# Fitting a minibinder to an AtuA-like ferredoxin-fold domain

The exposed face of a beta sheet poses a mixed chemical problem. Its hydrophobic side chains are best covered by other hydrophobic groups, but polar and charged residues lie among them, and burying those without a partner costs energy. At the edge of the sheet, the backbone offers hydrogen bonds to any strand that can line up with it.

The target here, an AtuA-like ferredoxin-fold domain-containing protein from Emticicia, presents such a surface to a 94-residue minibinder. All structures are predicted, and the effect of each replacement is inferred from a model's assessment of the interface, with nothing measured in the lab.

Target sequence: MKLYDIAHSRAGDKGNISTLSLIPYNKSDYGMLCEKITVEKMKKHFAGIIEGEIIRYEMPNISSLLFVCHDALAGGVTTSLRIDTHGKALSYKLLEMEF

Starting binder: EEEEEEEEEEELLEEASEKFIRVMARAFRRSLPGMTEDEAEAIAETVLELLLEAAEETESSYVYMKDQAGNPAEVILNIDEFEELIELFEEAEQ

Modelled complex:
């Protein structure tokens, strides 16, 4: 099962920091995402792309996960003032994850 | 008239967004020790987008967060600041 089957994602960046949200289409899937989409799984999935730390924040009141990622090679090409195409690429890669 | 109104509306939304990001980033830095300014701003921008998408379905005026160790970290907007931001968004849409 791919993440894009049950969730969507938005990406952002600021300097060398990329953010990746993970939002289930159905709120009842939030708990499963919290259990399965761990920082360790993220590091493995983005090996070679995200070189720095990955910190996960859980936002249960809006049923979302947020990953703050440092030193993302693909996402490190910042487009200073807008939701960039590099951030969009990272969110698409996240959604391709088997879980 | 309609194009001018749309341009004014977009400017108001941009101003409200910038204020939201500043308020949220300050709240994040208060609540999550060790967070850099760049981290707080990146998170705030993403959270703003999430809240705007969920606005029709959620009534939350705050973001509750936990770090990966499971320790509670909560970002609470000052209610007056949040109401000001909502008013700005409502004015921009009128």
């Amino acid at each position: 099962m791919k993440l894009y089957d049950i969730a969507h994602s938005r990406a952002g960046d600021k300097g060398n920091i990329s953010t990746l949200s993970l939002i289930p289409y159905n709120k009842s899937d939030y708990g499963m995402l919290c259990e399965k989409i761990t920082v360790e799984k993220m590091k493995k999935h983005f090996a070679g792309i995200i070189e720095g730390e990955i910190i996960r924040y859980e936002m249960p009141n809006i049923s979302s996960l947020l990953f703050v990622c440092h030193d993302a090679l693909a996402g490190g090409v910042t487009t200073s003032l807008r939701i960039d195409t590099h951030g969009k690429a990272l969110s698409y890669k996240l959604l391709e994850m088997e879980f | 008239e309609e194009e001018e109104e749309e341009e004014e509306e977009e400017e108001l939304l941009e101003e409200a967004s910038e204020k939201f990001i500043r308020v949220m980033a300050r709240a994040f830095r208060r609540s999550l020790p060790g967070m850099t300014e760049d981290e707080a701003e990146a998170i705030a921008e993403t959270v703003l987008e999430l809240l705007l998408e969920a606005a029709e379905e959620t009534e939350s005026s705050y973001v509750y967060m936990k770090d990966q160790a499971g320790n509670p970290a909560e970002v609470i907007l000052n209610i007056d600041e949040f109401e000001e931001l909502i008013e700005l968004f409502e004015e921009a849409e009128q």

At the start, the binder's second helix lies across the sheet, while its first strand runs alongside the target from Arg56 to Asn61. Each round makes replacements in the working design, the best sequence up to that point.

## Round 1: E8I

E8I leaves the binder about as likely to bind, by the model. Position 8 is in the binder's first helix, where neither glutamate nor isoleucine keeps any contact with the target. The starting sequence remains the working design.

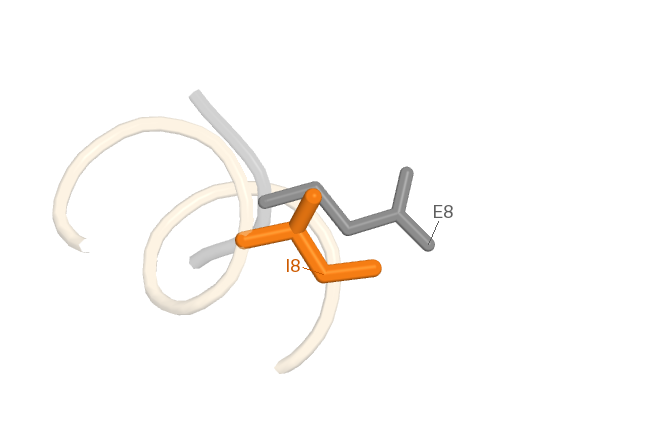
E8I, with the old side chain in gray and the new one in orange; target residues, blue in these close-ups, are too distant to appear here. Here and below, any dashes link polar atoms that lie close in one sampled model; some don't hold up in repeat predictions, and the text doesn't count them.

## Round 2: E39L+E53W+D67V

The calculation is indifferent to E39L+E53W+D67V. In the binder's second helix, Glu39 rests against target Ile17 and hydrogen-bonds to His70, whereas leucine gives up that bond and touches Ile17 and Val68. Farther along, binder Glu53 forms a salt bridge with target Arg10, which tryptophan exchanges for contact with His8 and Ile23. In the first strand, binder Val67 meets target Tyr57 as the aspartate does.

Elsewhere, binder Ile43 reaches target Tyr57, and binder Glu45 and Lys66 form salt bridges with target Lys14 and Glu58, respectively. Gains and losses may cancel, and none of the replacements is kept.

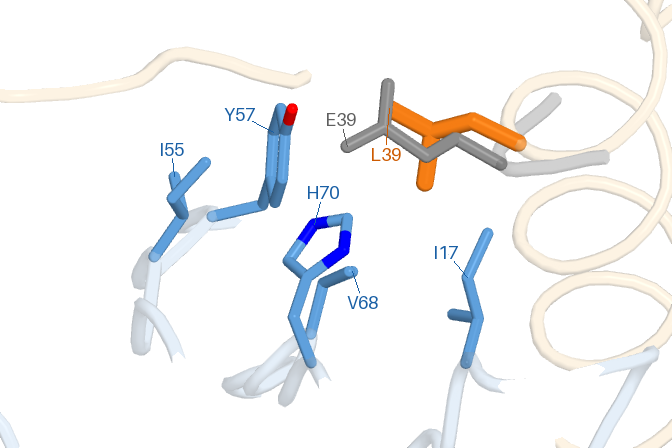
E39L among target Ile17, Val68 and His70.

## Round 3: M65L

M65L makes no real difference to predicted binding. Methionine and leucine at this first-strand position both lie against target Tyr57 and Met59, as suits hydrophobic side chains of similar size. Binder Met35 and Ile43 also gain contact with target Tyr57, and binder Gln68 with target Ile55, to no evident benefit. Methionine stays.

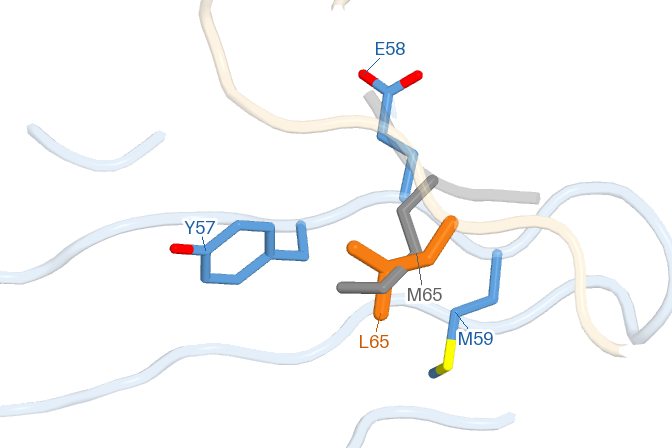
M65L beside target Tyr57, Glu58 and Met59.

## Round 4: E39Y

E39Y is disfavored by the calculation. The binder's glutamate touches target Ile17 and hydrogen-bonds to His70, but with tyrosine the model cannot place the binder reliably, so there are no new contacts to interpret. Leucine loses the same hydrogen bond in round 2 without a net penalty, albeit alongside other replacements, which suggests that the trouble may be the bulky, rigid ring. The working design keeps Glu39.

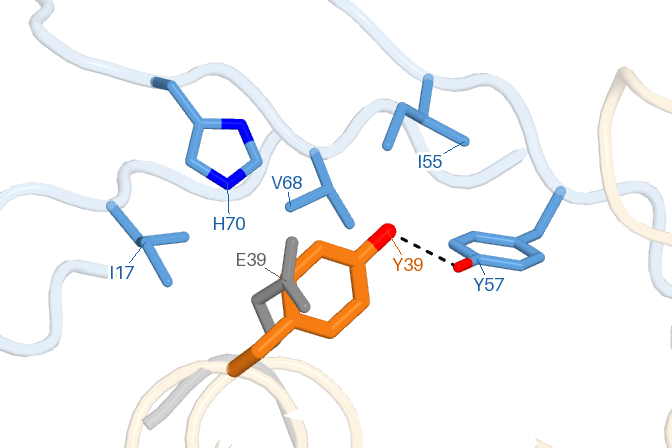
E39Y with target Ile17, Tyr57, Val68 and His70.

## Round 5: V63Y

With V63Y, the model finds binding neither more nor less likely. Valine in the binder's first strand touches target Met59, while the longer tyrosine lies against Asn61 in the adjoining loop. The trade appears to be an even one, and valine is retained.

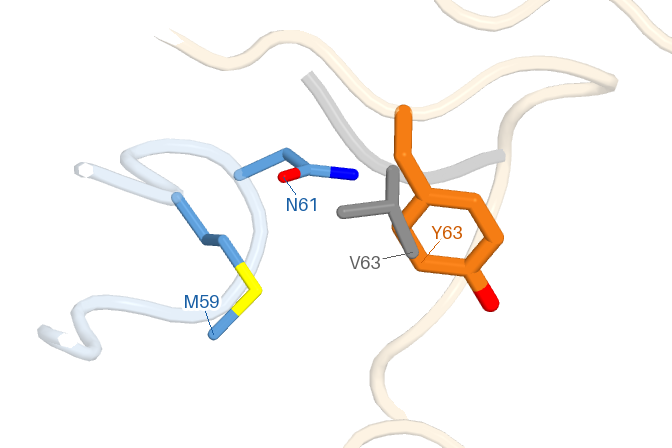
V63Y near target Met59 and Asn61.

## Round 6: T46A

T46A makes the design more likely to bind, by the model. Binder Thr46, in the second helix, hydrogen-bonds to target Thr19 and touches Leu66. Alanine keeps the Leu66 contact but has no hydroxyl for the bond, and a turn away, binder Leu50 gains contact with target Ser64.

An interface hydrogen bond often does little more than repay the cost of taking its polar groups out of water. A plausible reading is that the smaller alanine fits better against the sheet, and it also suits a helix better than beta-branched threonine does. T46A enters the working design.

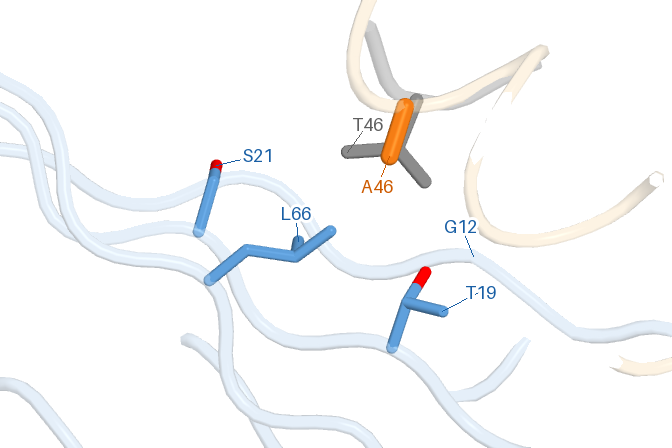
T46A facing target Gly12, Thr19, Ser21 and Leu66.

## Round 7: S60V+Y64L+L88V

S60V+Y64L+L88V comes out level with the new working design in the calculation. Binder Ser60, in a loop, only grazes target Asn61 and Ile62, while valine settles against Ile62. In the first strand, binder Leu64 keeps the backbone hydrogen bond to target Asn61 but lacks the tyrosine's contact with Pro60. Position 88, in the binder's third helix, has no lasting target contact either way.

Binder Glu53 also loses contact with target Arg10. The set is not carried forward.

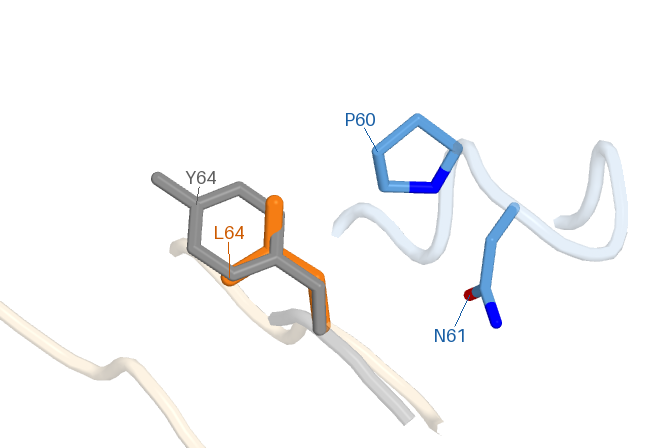
Y64L next to target Pro60 and Asn61.

## Round 8: K66T

The calculation neither favors nor disfavors K66T. This first-strand residue hydrogen-bonds to target Glu58 backbone to backbone, which threonine does just as lysine does, probably explaining the tolerance. Binder Met35 picks up contact with target Tyr57, but the working design is unchanged.

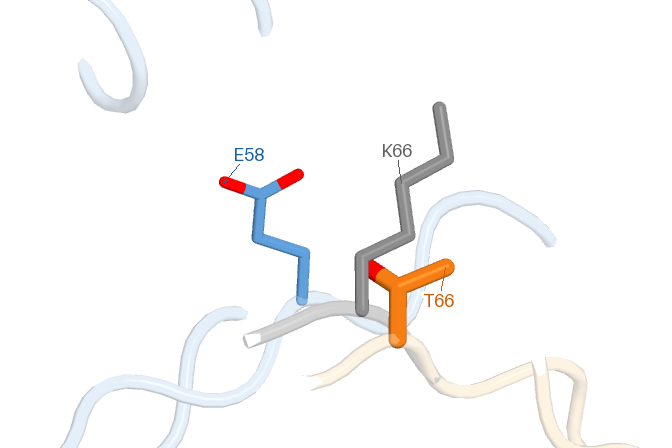
K66T opposite target Glu58.

## Round 9: M65I

Predicted binding holds steady with M65I. Isoleucine covers target Tyr57 and Met59, like methionine and leucine before it, so this patch seems to accept hydrophobic side chains of several shapes. The binder keeps Met65.

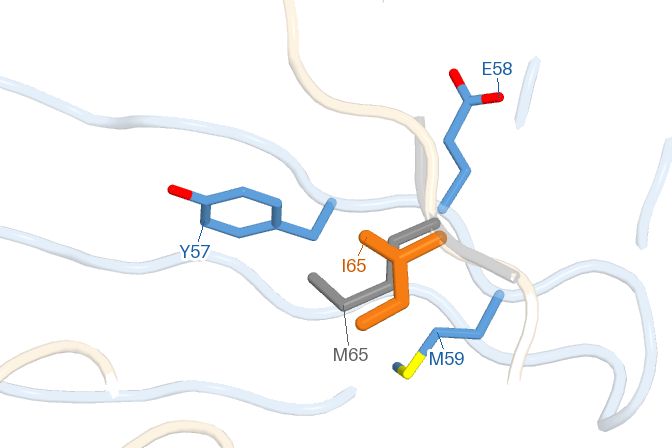
M65I alongside target Tyr57, Glu58 and Met59.

## Round 10: D67Y

By the model, D67Y is about as likely to bind as the working design. Binder Asp67, in the first strand, only brushes target Arg56 and Tyr57, whereas tyrosine makes fuller contact with Ile55 and Tyr57. The contacts do not explain why this added coverage earns nothing, and the replacement is set aside.

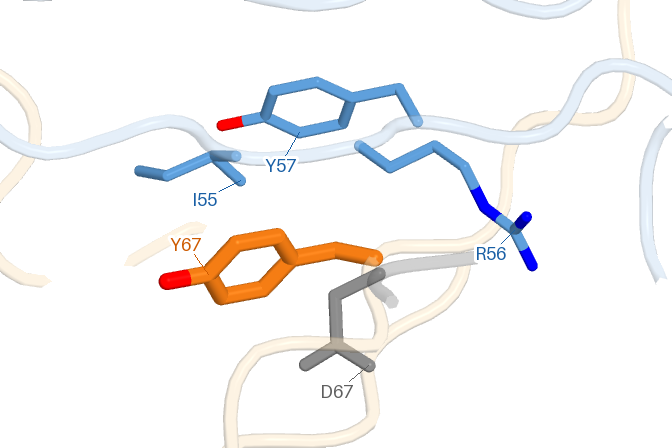
D67Y with target Ile55, Arg56 and Tyr57.

## Round 11: A73L

A73L is neutral in the calculation. Alanine in the binder's second strand has no stable contact with the target, and the longer leucine reaches target Tyr57. Binder Met65 already lies against that ring, so another neighbor may add little. Alanine stays.

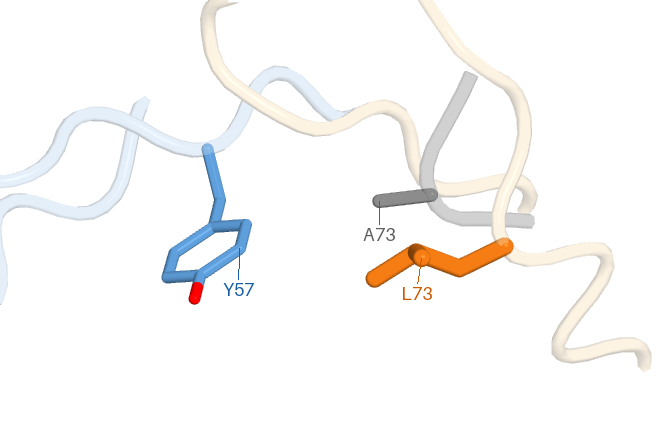
A73L and target Tyr57.

## Round 12: Y64L+P72S+I76T

Y64L+P72S+I76T makes the design far more likely to bind, by the model. Binder Leu64 touches target Pro60 and keeps the backbone hydrogen bond to Asn61, just as tyrosine does. Positions 72 and 76, in the binder's second strand, make no consistent target contact before or after. Binder Met35 gains contact with target Tyr57, but it also does so in rounds 3 and 8 without benefit.

The contacts therefore do not explain so large a gain. Proline lacks a backbone NH and often distorts strands, so serine might let the binder's own sheet form more regularly. That is conjecture: no replacement is tested alone, and Y64L brings no gain in different company in round 7. All three join the working design.

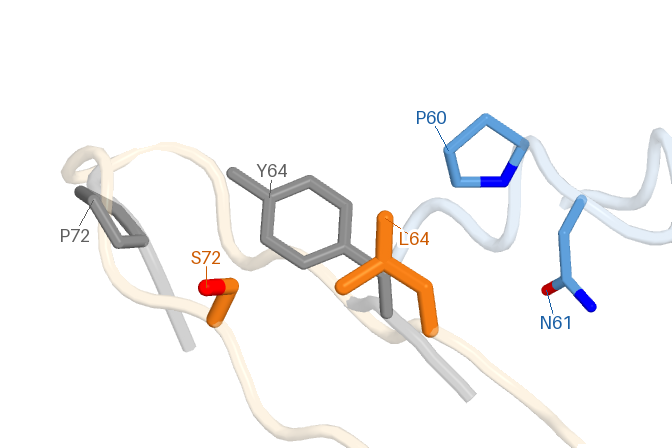
Y64L and P72S, with target Pro60 and Asn61.

## Round 13: E49D+L50Y+L64D

With E49D+L50Y+L64D, the model finds the design less likely to bind. In the second helix, binder Asp49 forms a salt bridge with target Arg10, which the glutamate only skims. Next door, binder Leu50 spans target Ser21, Ile23, Met59 and Ile62, but tyrosine retains only Ile23 and Ile62. Binder Asp64 keeps the backbone bond to target Asn61 and leans on that residue in place of Pro60.

Binder Ser60 gains a hydrogen bond to target Asn61, while binder Val47 and Leu51 lose target Met59 and Ile62, respectively. The new polar interactions apparently fail to pay for the lost hydrophobic packing, though no single replacement can be blamed. The set is dropped.

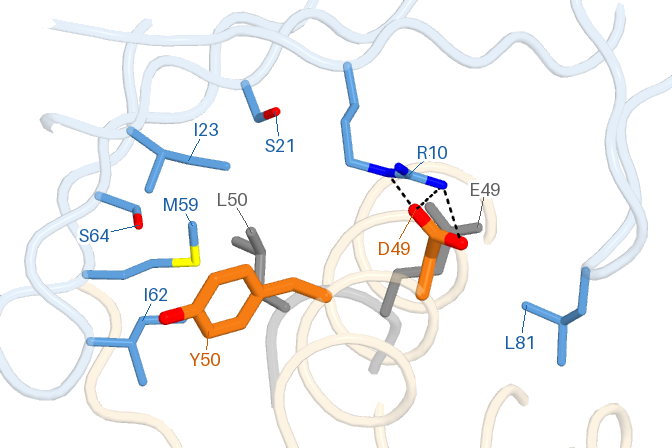
L50Y and E49D among target Arg10, Ser21, Ile23, Met59 and Ile62.

## Round 14: M65I

M65I, now made in the updated working design, again leaves the prediction about where it is. Both side chains contact target Tyr57 and Met59, so the tolerance at this strand position survives the change from tyrosine to leucine beside it. Methionine is retained.

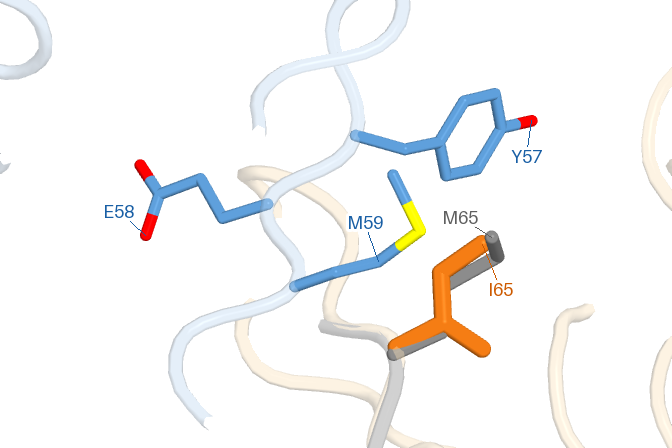
M65I with target Tyr57, Glu58 and Met59.

## Round 15: D38E

The calculation shows no preference for or against D38E. Binder Asp38, early in the second helix, has only glancing contact with target Lys14 and Ile17. Glutamate carries the same charge on a longer chain and rests against Ile17, seemingly too small a difference to matter. Aspartate stays.

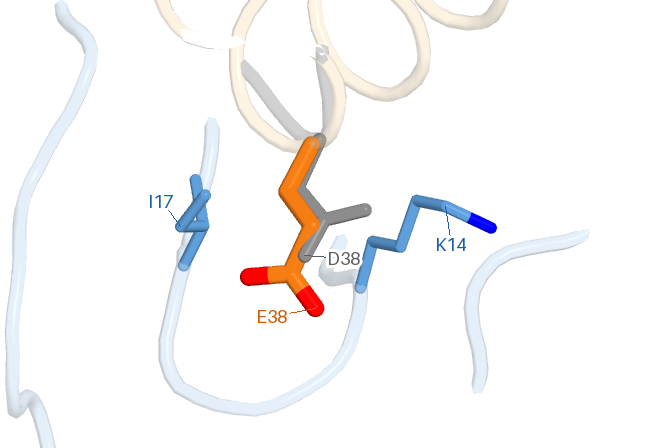
D38E near target Lys14 and Ile17.

## Round 16: A42G

A42G leaves the modelled likelihood of binding essentially unchanged. Binder Ala42, in the second helix, sits against target Lys14, while glycine scarcely reaches Lys14 and Thr19. The methyl group appears to contribute little, but removing it brings no advantage, so alanine remains.

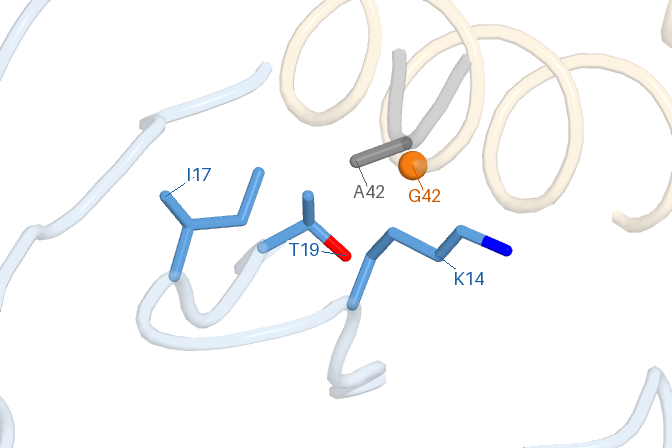
A42G facing target Lys14, Ile17 and Thr19.

## The final design: T46A+Y64L+P72S+I76T

The best design combines the replacements from rounds 6 and 12. By the model it is far more likely to bind than the starting sequence, and its interface is predicted with confidence.

Final binder: EEEEEEEEEEELLEEASEKFIRVMARAFRRSLPGMTEDEAEAIAEAVLELLLEAAEETESSYVLMKDQAGNSAEVTLNIDEFEELIELFEEAEQ

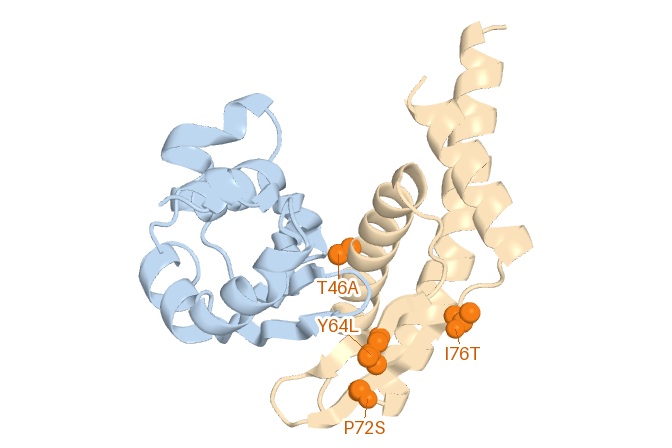
The whole final complex, with the target in pale blue, the binder in pale orange and the side chains changed by T46A+Y64L+P72S+I76T as orange spheres.

## What this target wants from a binder

The predictions favor a helix with a hydrophobic face laid across the sheet. Binder Ile43 covers target Tyr57, Leu66 and Val68, while binder Val47, Leu50 and Leu51 share the patch formed by target Ile23, Met59 and Ile62. At binder position 46, small alanine is preferred to threonine, even at the cost of a hydrogen bond. Acidic side chains line the rim, where binder Glu39, Glu41 and Glu53 pair with target His70, Lys14 and Arg10, respectively, though round 2 suggests that some of these pairings can be traded.

Beside the helix, the modelled interface uses a strand whose backbone, at binder positions 62, 64 and 66, hydrogen-bonds to target Asn61 and Glu58. Methionine, leucine and isoleucine serve about equally at binder position 65. Binder Leu64, over target Pro60, is favored as a set with Ser72 and Thr76, so positions outside the interface deserve attention too.

The calculation argues against tyrosine at binder position 39, and against the combination of Asp49, Tyr50 and Asp64, which exchanges hydrophobic packing for polar contacts. It also gives no reward for simply adding larger side chains around target Tyr57.